# Minibinder designs against tetraacyldisaccharide 4'-kinase

The starting design was a 71-residue minibinder that laid a β-strand and a helix against tetraacyldisaccharide 4'-kinase from Bacteroidota. All structures and binding changes here came from computer predictions, not experiments.

Target sequence: MREWPSAAERADIIIVSKCPPDLTQEQKQEFREMLKPKDHQQLYFSYYDYDPSYYIFNQKYKAVLQSDWDVLLISAIARTDYLLDYLNSKVNSVRVLEYEDHHLFDRFDMANLKSRFEDMDSDKKIIITTEKDAMRLELHRKFLIDSKLPVFALPTKVQFHDNDGEQFDEQVKEFIKNFQV

Starting binder: QEEEEFRTGNFFLRYYRDDDGNLFAVLPNPGGDFFMFVLFHDYDGGRFWDADDDDEEDFEYLFRLILRLSQ

Here is the predicted structure of the unmutated complex.
């Protein structure tokens, strides 16, 4: 028998997060049987999806990834596997400049980024980063602009399986606006 | 036993891990006397990997939702 956490019994909402985007009904049923949500508990399954990328220094400039593009990913986050799986599904190739989590980019990192990007033998190439890393790259704004590096942030968003996002939002809305003792 | 807090106006979103490593988001009602508990259960059971930045996406989504709905 799987152990049911005691804290889960007092949850109002249970989210199985970081699911694969192709989660099956059989996998969902396995979680329902393991978690055994009570009648007042709502169970949701969520995964990460991505919005069109935007130029980090002007969000009006969007780039929708194309299958013939070659991507250089610069990343200093703990886990990149979800992002790499997504990028590899959308573009021709992905090369990675990976740094340790919370890495503070310096001038040598920027010169390396420029060198690696310019060395890519491609007519259709772009630099992709996360929104978190874009914040860290802001300190190098002048260098990146002067070098004409097309650095775009790929926004992560939470999506719900079964189109349950509206139901989740409404449940939270009801709590905020209509909760009475 | 980690705890962090995000605030906007009269609302705040607090999260913490319990003794078993389960991650909760806690949302008070406007009066502050009732709480909604949202449990995040990681699909792959990798909760030690979730101690870093990965949980922020789920919390930012919920925080932005609360901000939008409080208008």
């Amino acid at each position: 028998m799987r152990e049911w956490p005691s804290a889960a019994e007092r949850a109002d909402i249970i989210i199985v997060s970081k699911c694969p985007p192709d989660l099956t009904q059989e996998q969902k049923q396995e979680f329902r049987e393991m978690l055994k949500p009570k009648d007042h508990q709502q169970l949701y399954f969520s995964y990460y999806d991505y919005d069109p990328s935007y130029y980090i220094f002007n969000q009006k400039y969007k780039a929708v990834l194309q299958s013939d593009w070659d991507v250089l990913l610069i990343s200093a986050i703990a886990r990149t596997d979800y992002l790499l799986d997504y990028l590899n599904s959308k573009v021709n190739s992905v090369r990675v400049l990976e740094y340790e989590d919370h890495h503070l980019f310096d001038r040598f990192d920027m010169a390396n980024l420029k060198s690696r990007f310019e060395d890519m033998d491609s007519d259709k190439k772009i630099i992709i980063t996360t929104e978190k890393d874009a914040m860290r790259l802001e300190l190098h704004r002048k260098f990146l602009i002067d070098s004409k590096l097309p650095v775009f942030a790929l926004p992560t968003k939470v999506q719900f399986h079964d189109n349950d996002g509206e139901q989740f939002d409404e449940q939270v809305k009801e709590f905020i606006k209509n909760f009475q003792v | 036993q980690e705890e962090e807090e995000f605030r906007t106006g009269n609302f705040f979103l607090r999260y913490y891990r319990d003794d078993d490593g389960n991650l909760f988001a806690v949302l008070p009602n406007p009066g502050g006397d009732f709480f909604m508990f949202v449990l995040f259960h990681d699909y792959d059971g990798g909760r030690f990997w979730d101690a870093d930045d990965d949980d922020e996406e789920d919390f930012e989504y919920l925080f932005r939702l609360i901000l939008r709905l409080s208008q």

The binder's fourth strand paired with the target's strand from I13 to S17, with binder Y43 resting among target V16, C19, P20, L23 and F31. Binder L27, M36, L62, L65 and L69 covered the target helix carrying F168, V172, F175 and I176. Binder D55, E56 and E57 formed salt bridges with target K18 or K132.

Each design was compared with the parent sequence, meaning the best one up to that point. Mutations always refer to the binder.

## Y43E and D53E

Introducing Y43E and D53E sharply lowered the predicted affinity. No reliable pose emerged. Y43 had occupied a largely nonpolar patch and hydrogen-bonded to target Q27, while D53 had touched target K132. Glutamate probably suited the Y43 patch poorly, though the two mutations could not be separated.

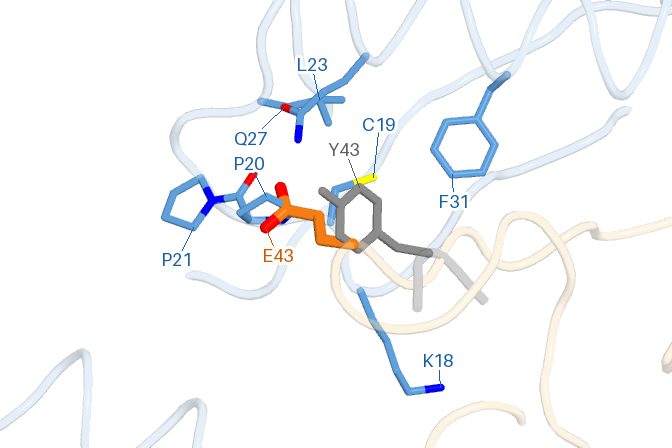
Y43E overlaid on the earlier pose near target C19, P20, L23 and F31, with the old side chain gray, the new one orange and target residues blue. Dashes in these pictures mark polar contacts in a single prediction; the description keeps to bonds found in a majority of the models.

## P30R and D42N

With P30R and D42N in place, the binder was expected to bind far worse. It had no dependable pose. P30 had rested on target I176, and D42 had only grazed target S17 and K18. Replacing proline may have loosened its loop, but the contacts left the size of the drop unexplained.

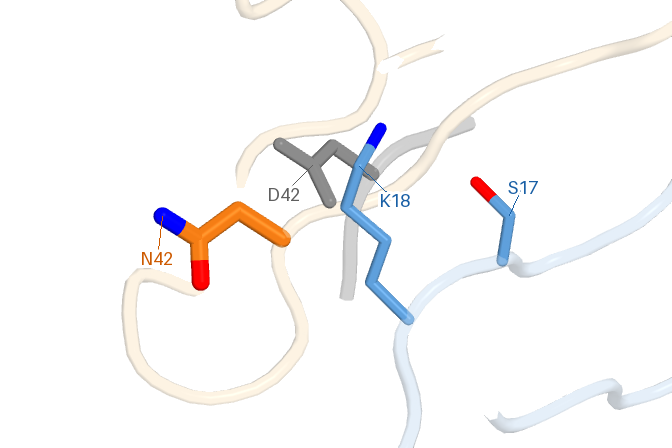
D42N overlaid on the earlier pose beside target S17 and K18.

## D52L and Q71V

The design with D52L and Q71V was predicted to be a much looser binder than the parent sequence. It could not be placed with confidence. Neither original loop residue had consistently touched the target, so the contacts offered no explanation.

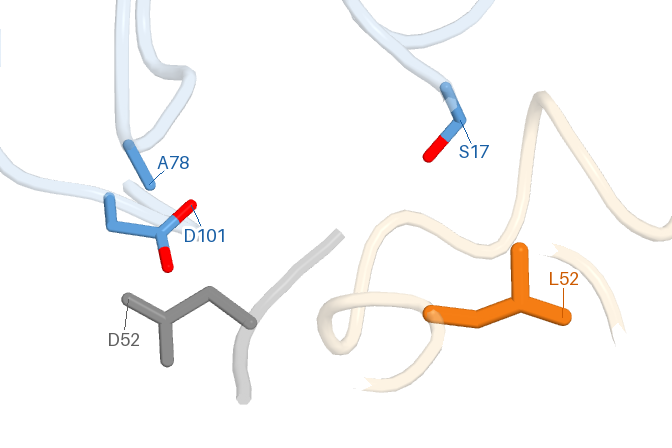
D52L overlaid on the earlier pose, with target S17, A78 and D101.

## P28E and Y43R

Introducing P28E and Y43R lowered the computed affinity. The pose shifted, and R43 formed a salt bridge with target D81, giving up the tyrosine's packing and its backbone pairing with target S17. E28 lost the proline's faint contact with target F175, and binder N29, P30 and M36 each lost packing on that helix. The salt bridge apparently did not compensate.

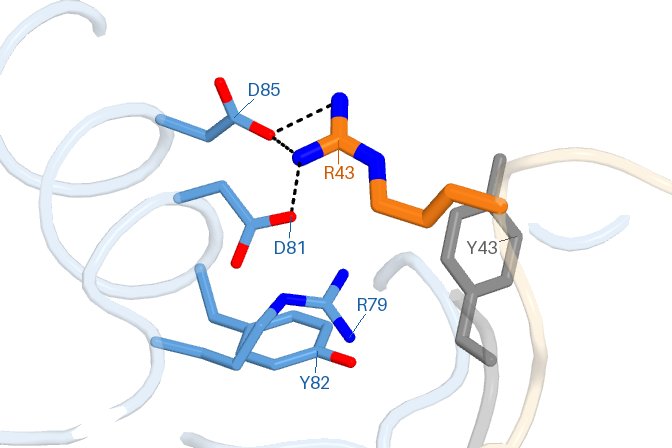
Y43R near target R79, D81, Y82 and D85, with the old binder overlaid on the new pose.

## N22S and M36F

With N22S and M36F, the binder was predicted to bind worse. S22 lost the asparagine's contact with target P5. F36 still touched target I13 and F175 but exchanged V172 for D12, and binder R68 lost its salt bridge to target D169. The rigid ring may have fitted less well than flexible methionine.

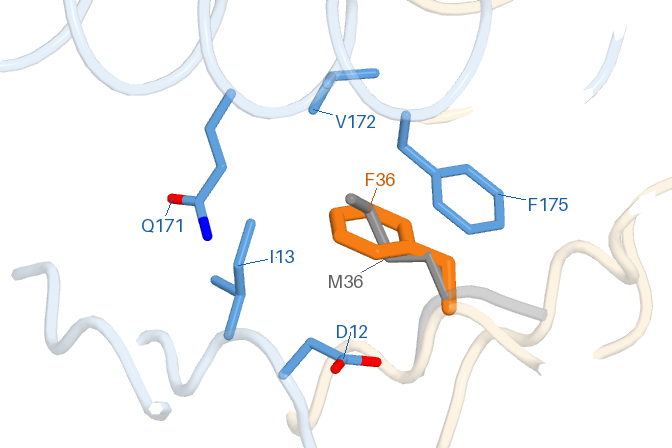
M36F among target D12, I13, V172 and F175.

## H41V and W49R

The design with H41V and W49R was modelled as a tighter binder than the parent sequence. V41 kept the backbone pairing with target I15 and S17 and packed on target V16 instead of F31 and M34. Valine favors β-strands, which may have steadied the pairing.

W49 had made no lasting contact, and R49 sat near the like-charged target R79, hardly an obvious benefit. Elsewhere, binder N22, R47 and F48 gained contacts with target R2, M1 and W4, respectively. Both mutations were carried forward.

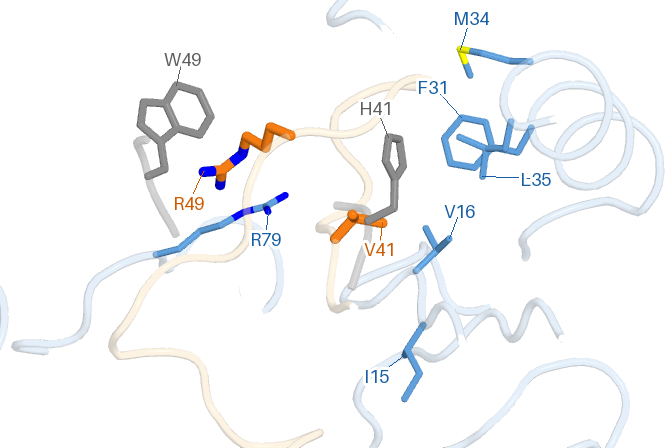
H41V and W49R, with target I15, V16, F31, M34 and R79.

## M36L and R49V

Introducing M36L and R49V left the predicted affinity about the same. Leucine kept methionine's packing on target I13, V172 and F175, suggesting that either aliphatic side chain fitted. V49 removed the like-charge pairing with target R79 and touched target M1. Neither mutation was kept.

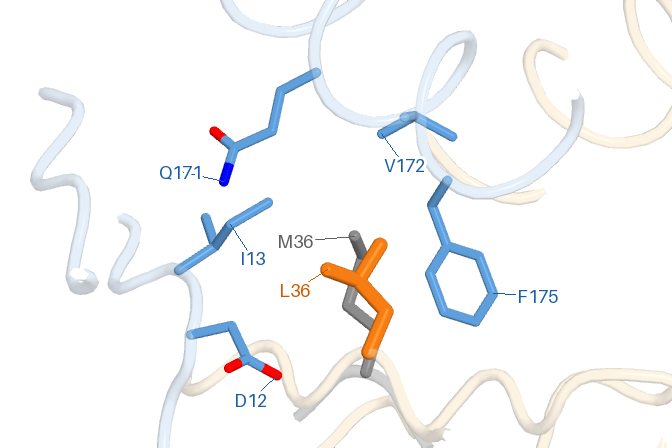
M36L beside target I13, V172 and F175.

## Y43E and D58I

With Y43E and D58I, the binder was expected to bind worse. E43 retained backbone pairing with target S17 but left the nonpolar patch for target K18 and Y82. I58 added packing on target I15 while giving up the aspartate's hydrogen bond to target S46. Either loss could have mattered.

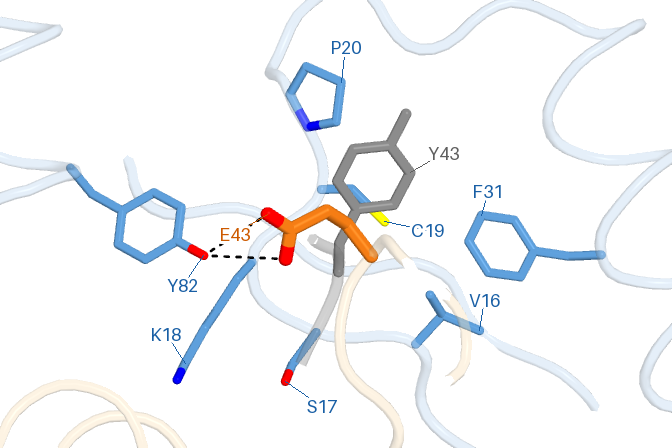
Y43E with target V16, K18, P20, F31 and Y82.

## R49D and D55W

The design with R49D and D55W was predicted to bind about as tightly as the parent sequence. D49 had no persistent contact, and W55 replaced a salt bridge to target K18 with packing on target S17 and K18. The new packing may have offset the lost charge pair. The parent sequence stayed unchanged.

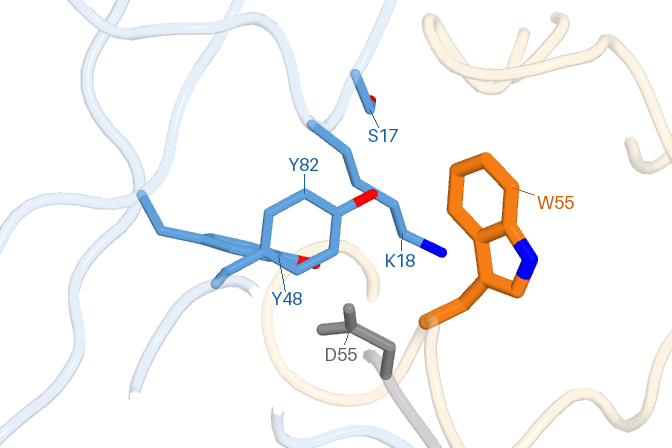
D55W beside target S17 and K18.

## Y43E and Y61E

Introducing Y43E and Y61E greatly reduced the computed affinity. E43 touched only target F31 and no longer paired with target S17. Y61 had packed on target V158, F160 and F168 and hydrogen-bonded to target D169, all of which E61 lost. Putting acids at two largely nonpolar sites probably disfavored this pose.

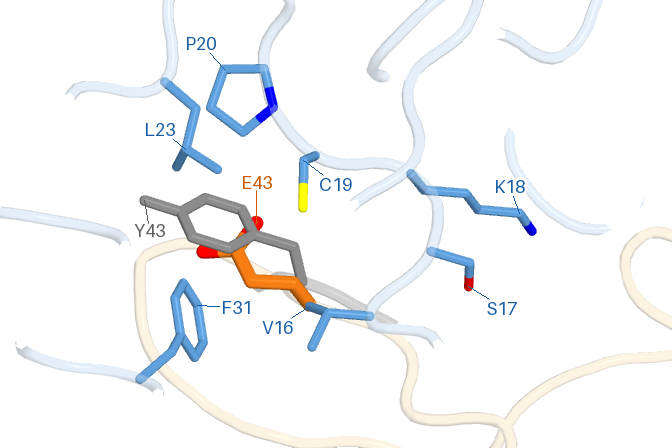
Y43E with target V16, S17, C19, P20, L23 and F31.

## M36L and Y43E

With M36L and Y43E, the binder was predicted to bind far worse. No credible pose remained. Since M36L had been tolerated alongside R49V, the likelier cause was the loss of the Y43 ring from the patch around target P20 and F31.

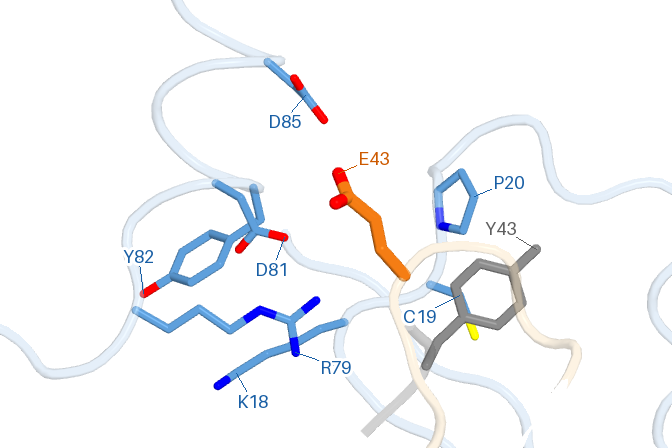
Y43E overlaid on the earlier pose, with target K18, C19, P20, R79 and D81.

## E57D and Y61Q

The design with E57D and Y61Q roughly matched the parent sequence in predicted affinity. D57 traded packing on target Y48 and T156 for a salt bridge with target K132, while Q61 lost the tyrosine's contacts. The ring at binder position 61 therefore seemed dispensable, at least with D57 present. Neither mutation was retained.

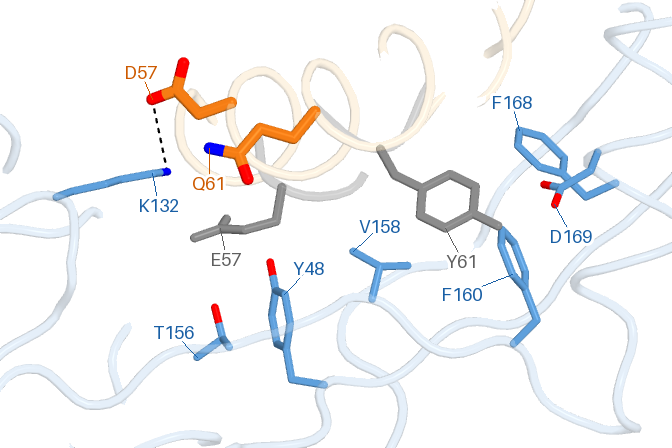
Y61Q and E57D, with target Y48, K132, V158, F160 and F168.

## F11V and N22V

Introducing F11V and N22V lowered the modelled affinity. The shorter V11 no longer reached target I176, and V22 could not make the asparagine's side-chain hydrogen bond to target R2. Both losses plausibly contributed.

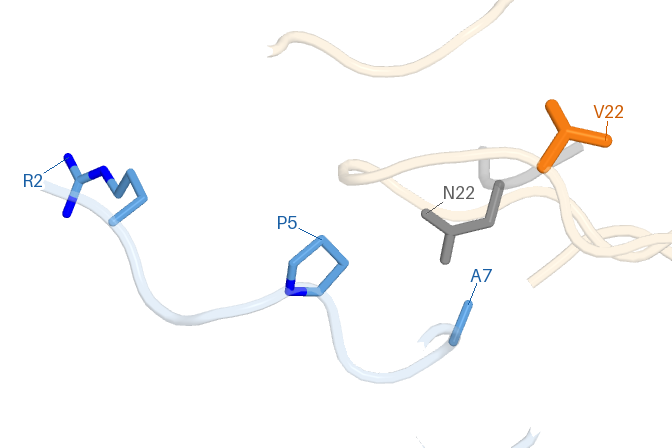
N22V near target R2, P5 and A7.

## D20N and L65R

With D20N and L65R, the binder was expected to bind better. D20 had only brushed target R2, whereas N20 made a backbone hydrogen bond with it. R65 exchanged leucine's packing on target F168, D169 and V172 for a salt bridge with D169, so a long, positive side chain appeared to suit this acidic edge. Binder F11 and P30 also gained packing on target K177. Both mutations were carried forward, their individual effects unresolved.

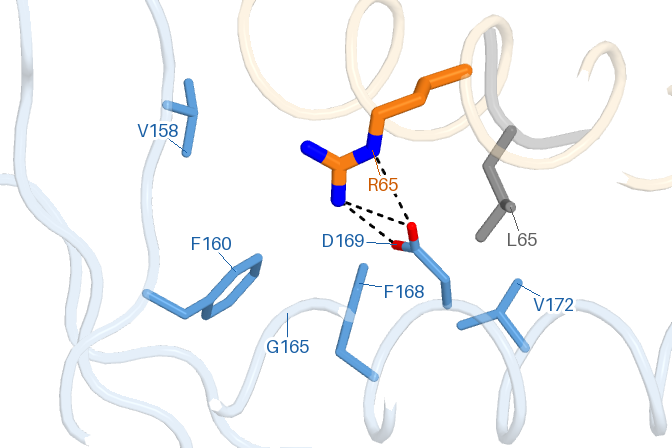
L65R beside target F168, D169 and V172.

## R47F and D58I

The design with R47F and D58I was predicted to be a looser binder than the parent sequence. F47 left target M1 for W4, P5, M34 and L35. I58 packed on target K18, Y48 and V158 but lost the hydrogen bond to Y48, and binder N22 lost its bond to target R2. The added nonpolar contact apparently did not replace these polar interactions.

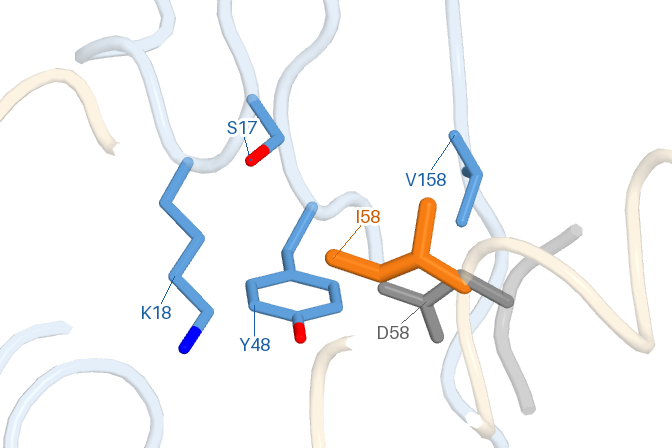
D58I among target S17, K18, Y48 and V158.

## What the target wanted from a binder

The best design carried D20N, H41V, W49R and L65R. It was predicted to bind far better than the start, with a confidently modelled interface.

Final binder: QEEEEFRTGNFFLRYYRDDNGNLFAVLPNPGGDFFMFVLFVDYDGGRFRDADDDDEEDFEYLFRRILRLSQ

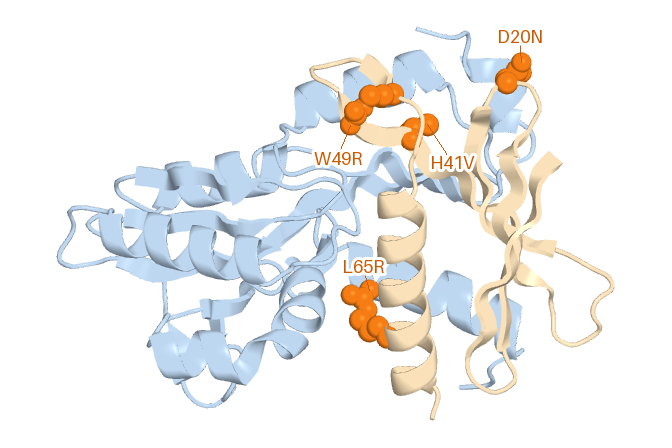
The final complex, with the target pale blue, the binder pale orange and side chains that differ from the start shown as orange spheres.

The predictions favored a binder strand paired along target D12 to S17, with nonpolar side chains at binder positions 36 to 41, including methionine or leucine at 36 and valine at 41. They most consistently favored tyrosine at 43, against target C19, P20, L23 and F31. Every design with a charge there scored worse, although each carried a second mutation.

In the best model, binder F59, L62, F63 and I66 covered the target's nonpolar helix face, and F48 packed on target F31, M34 and L35. Around these, the predictions favored complementary polar groups: binder R65 by target D169, N20 and N22 by target R2, D58 by target Y48, and acids near target K18 and K132. Binder position 49 tolerated varied chemistry.

Besides a charge at 43, the predictions argued against isoleucine at 58 and replacing N22, both seen in two poorer designs. Single paired designs also cautioned against F11V, P28E, P30R, M36F, D42N, R47F, D52L and Q71V.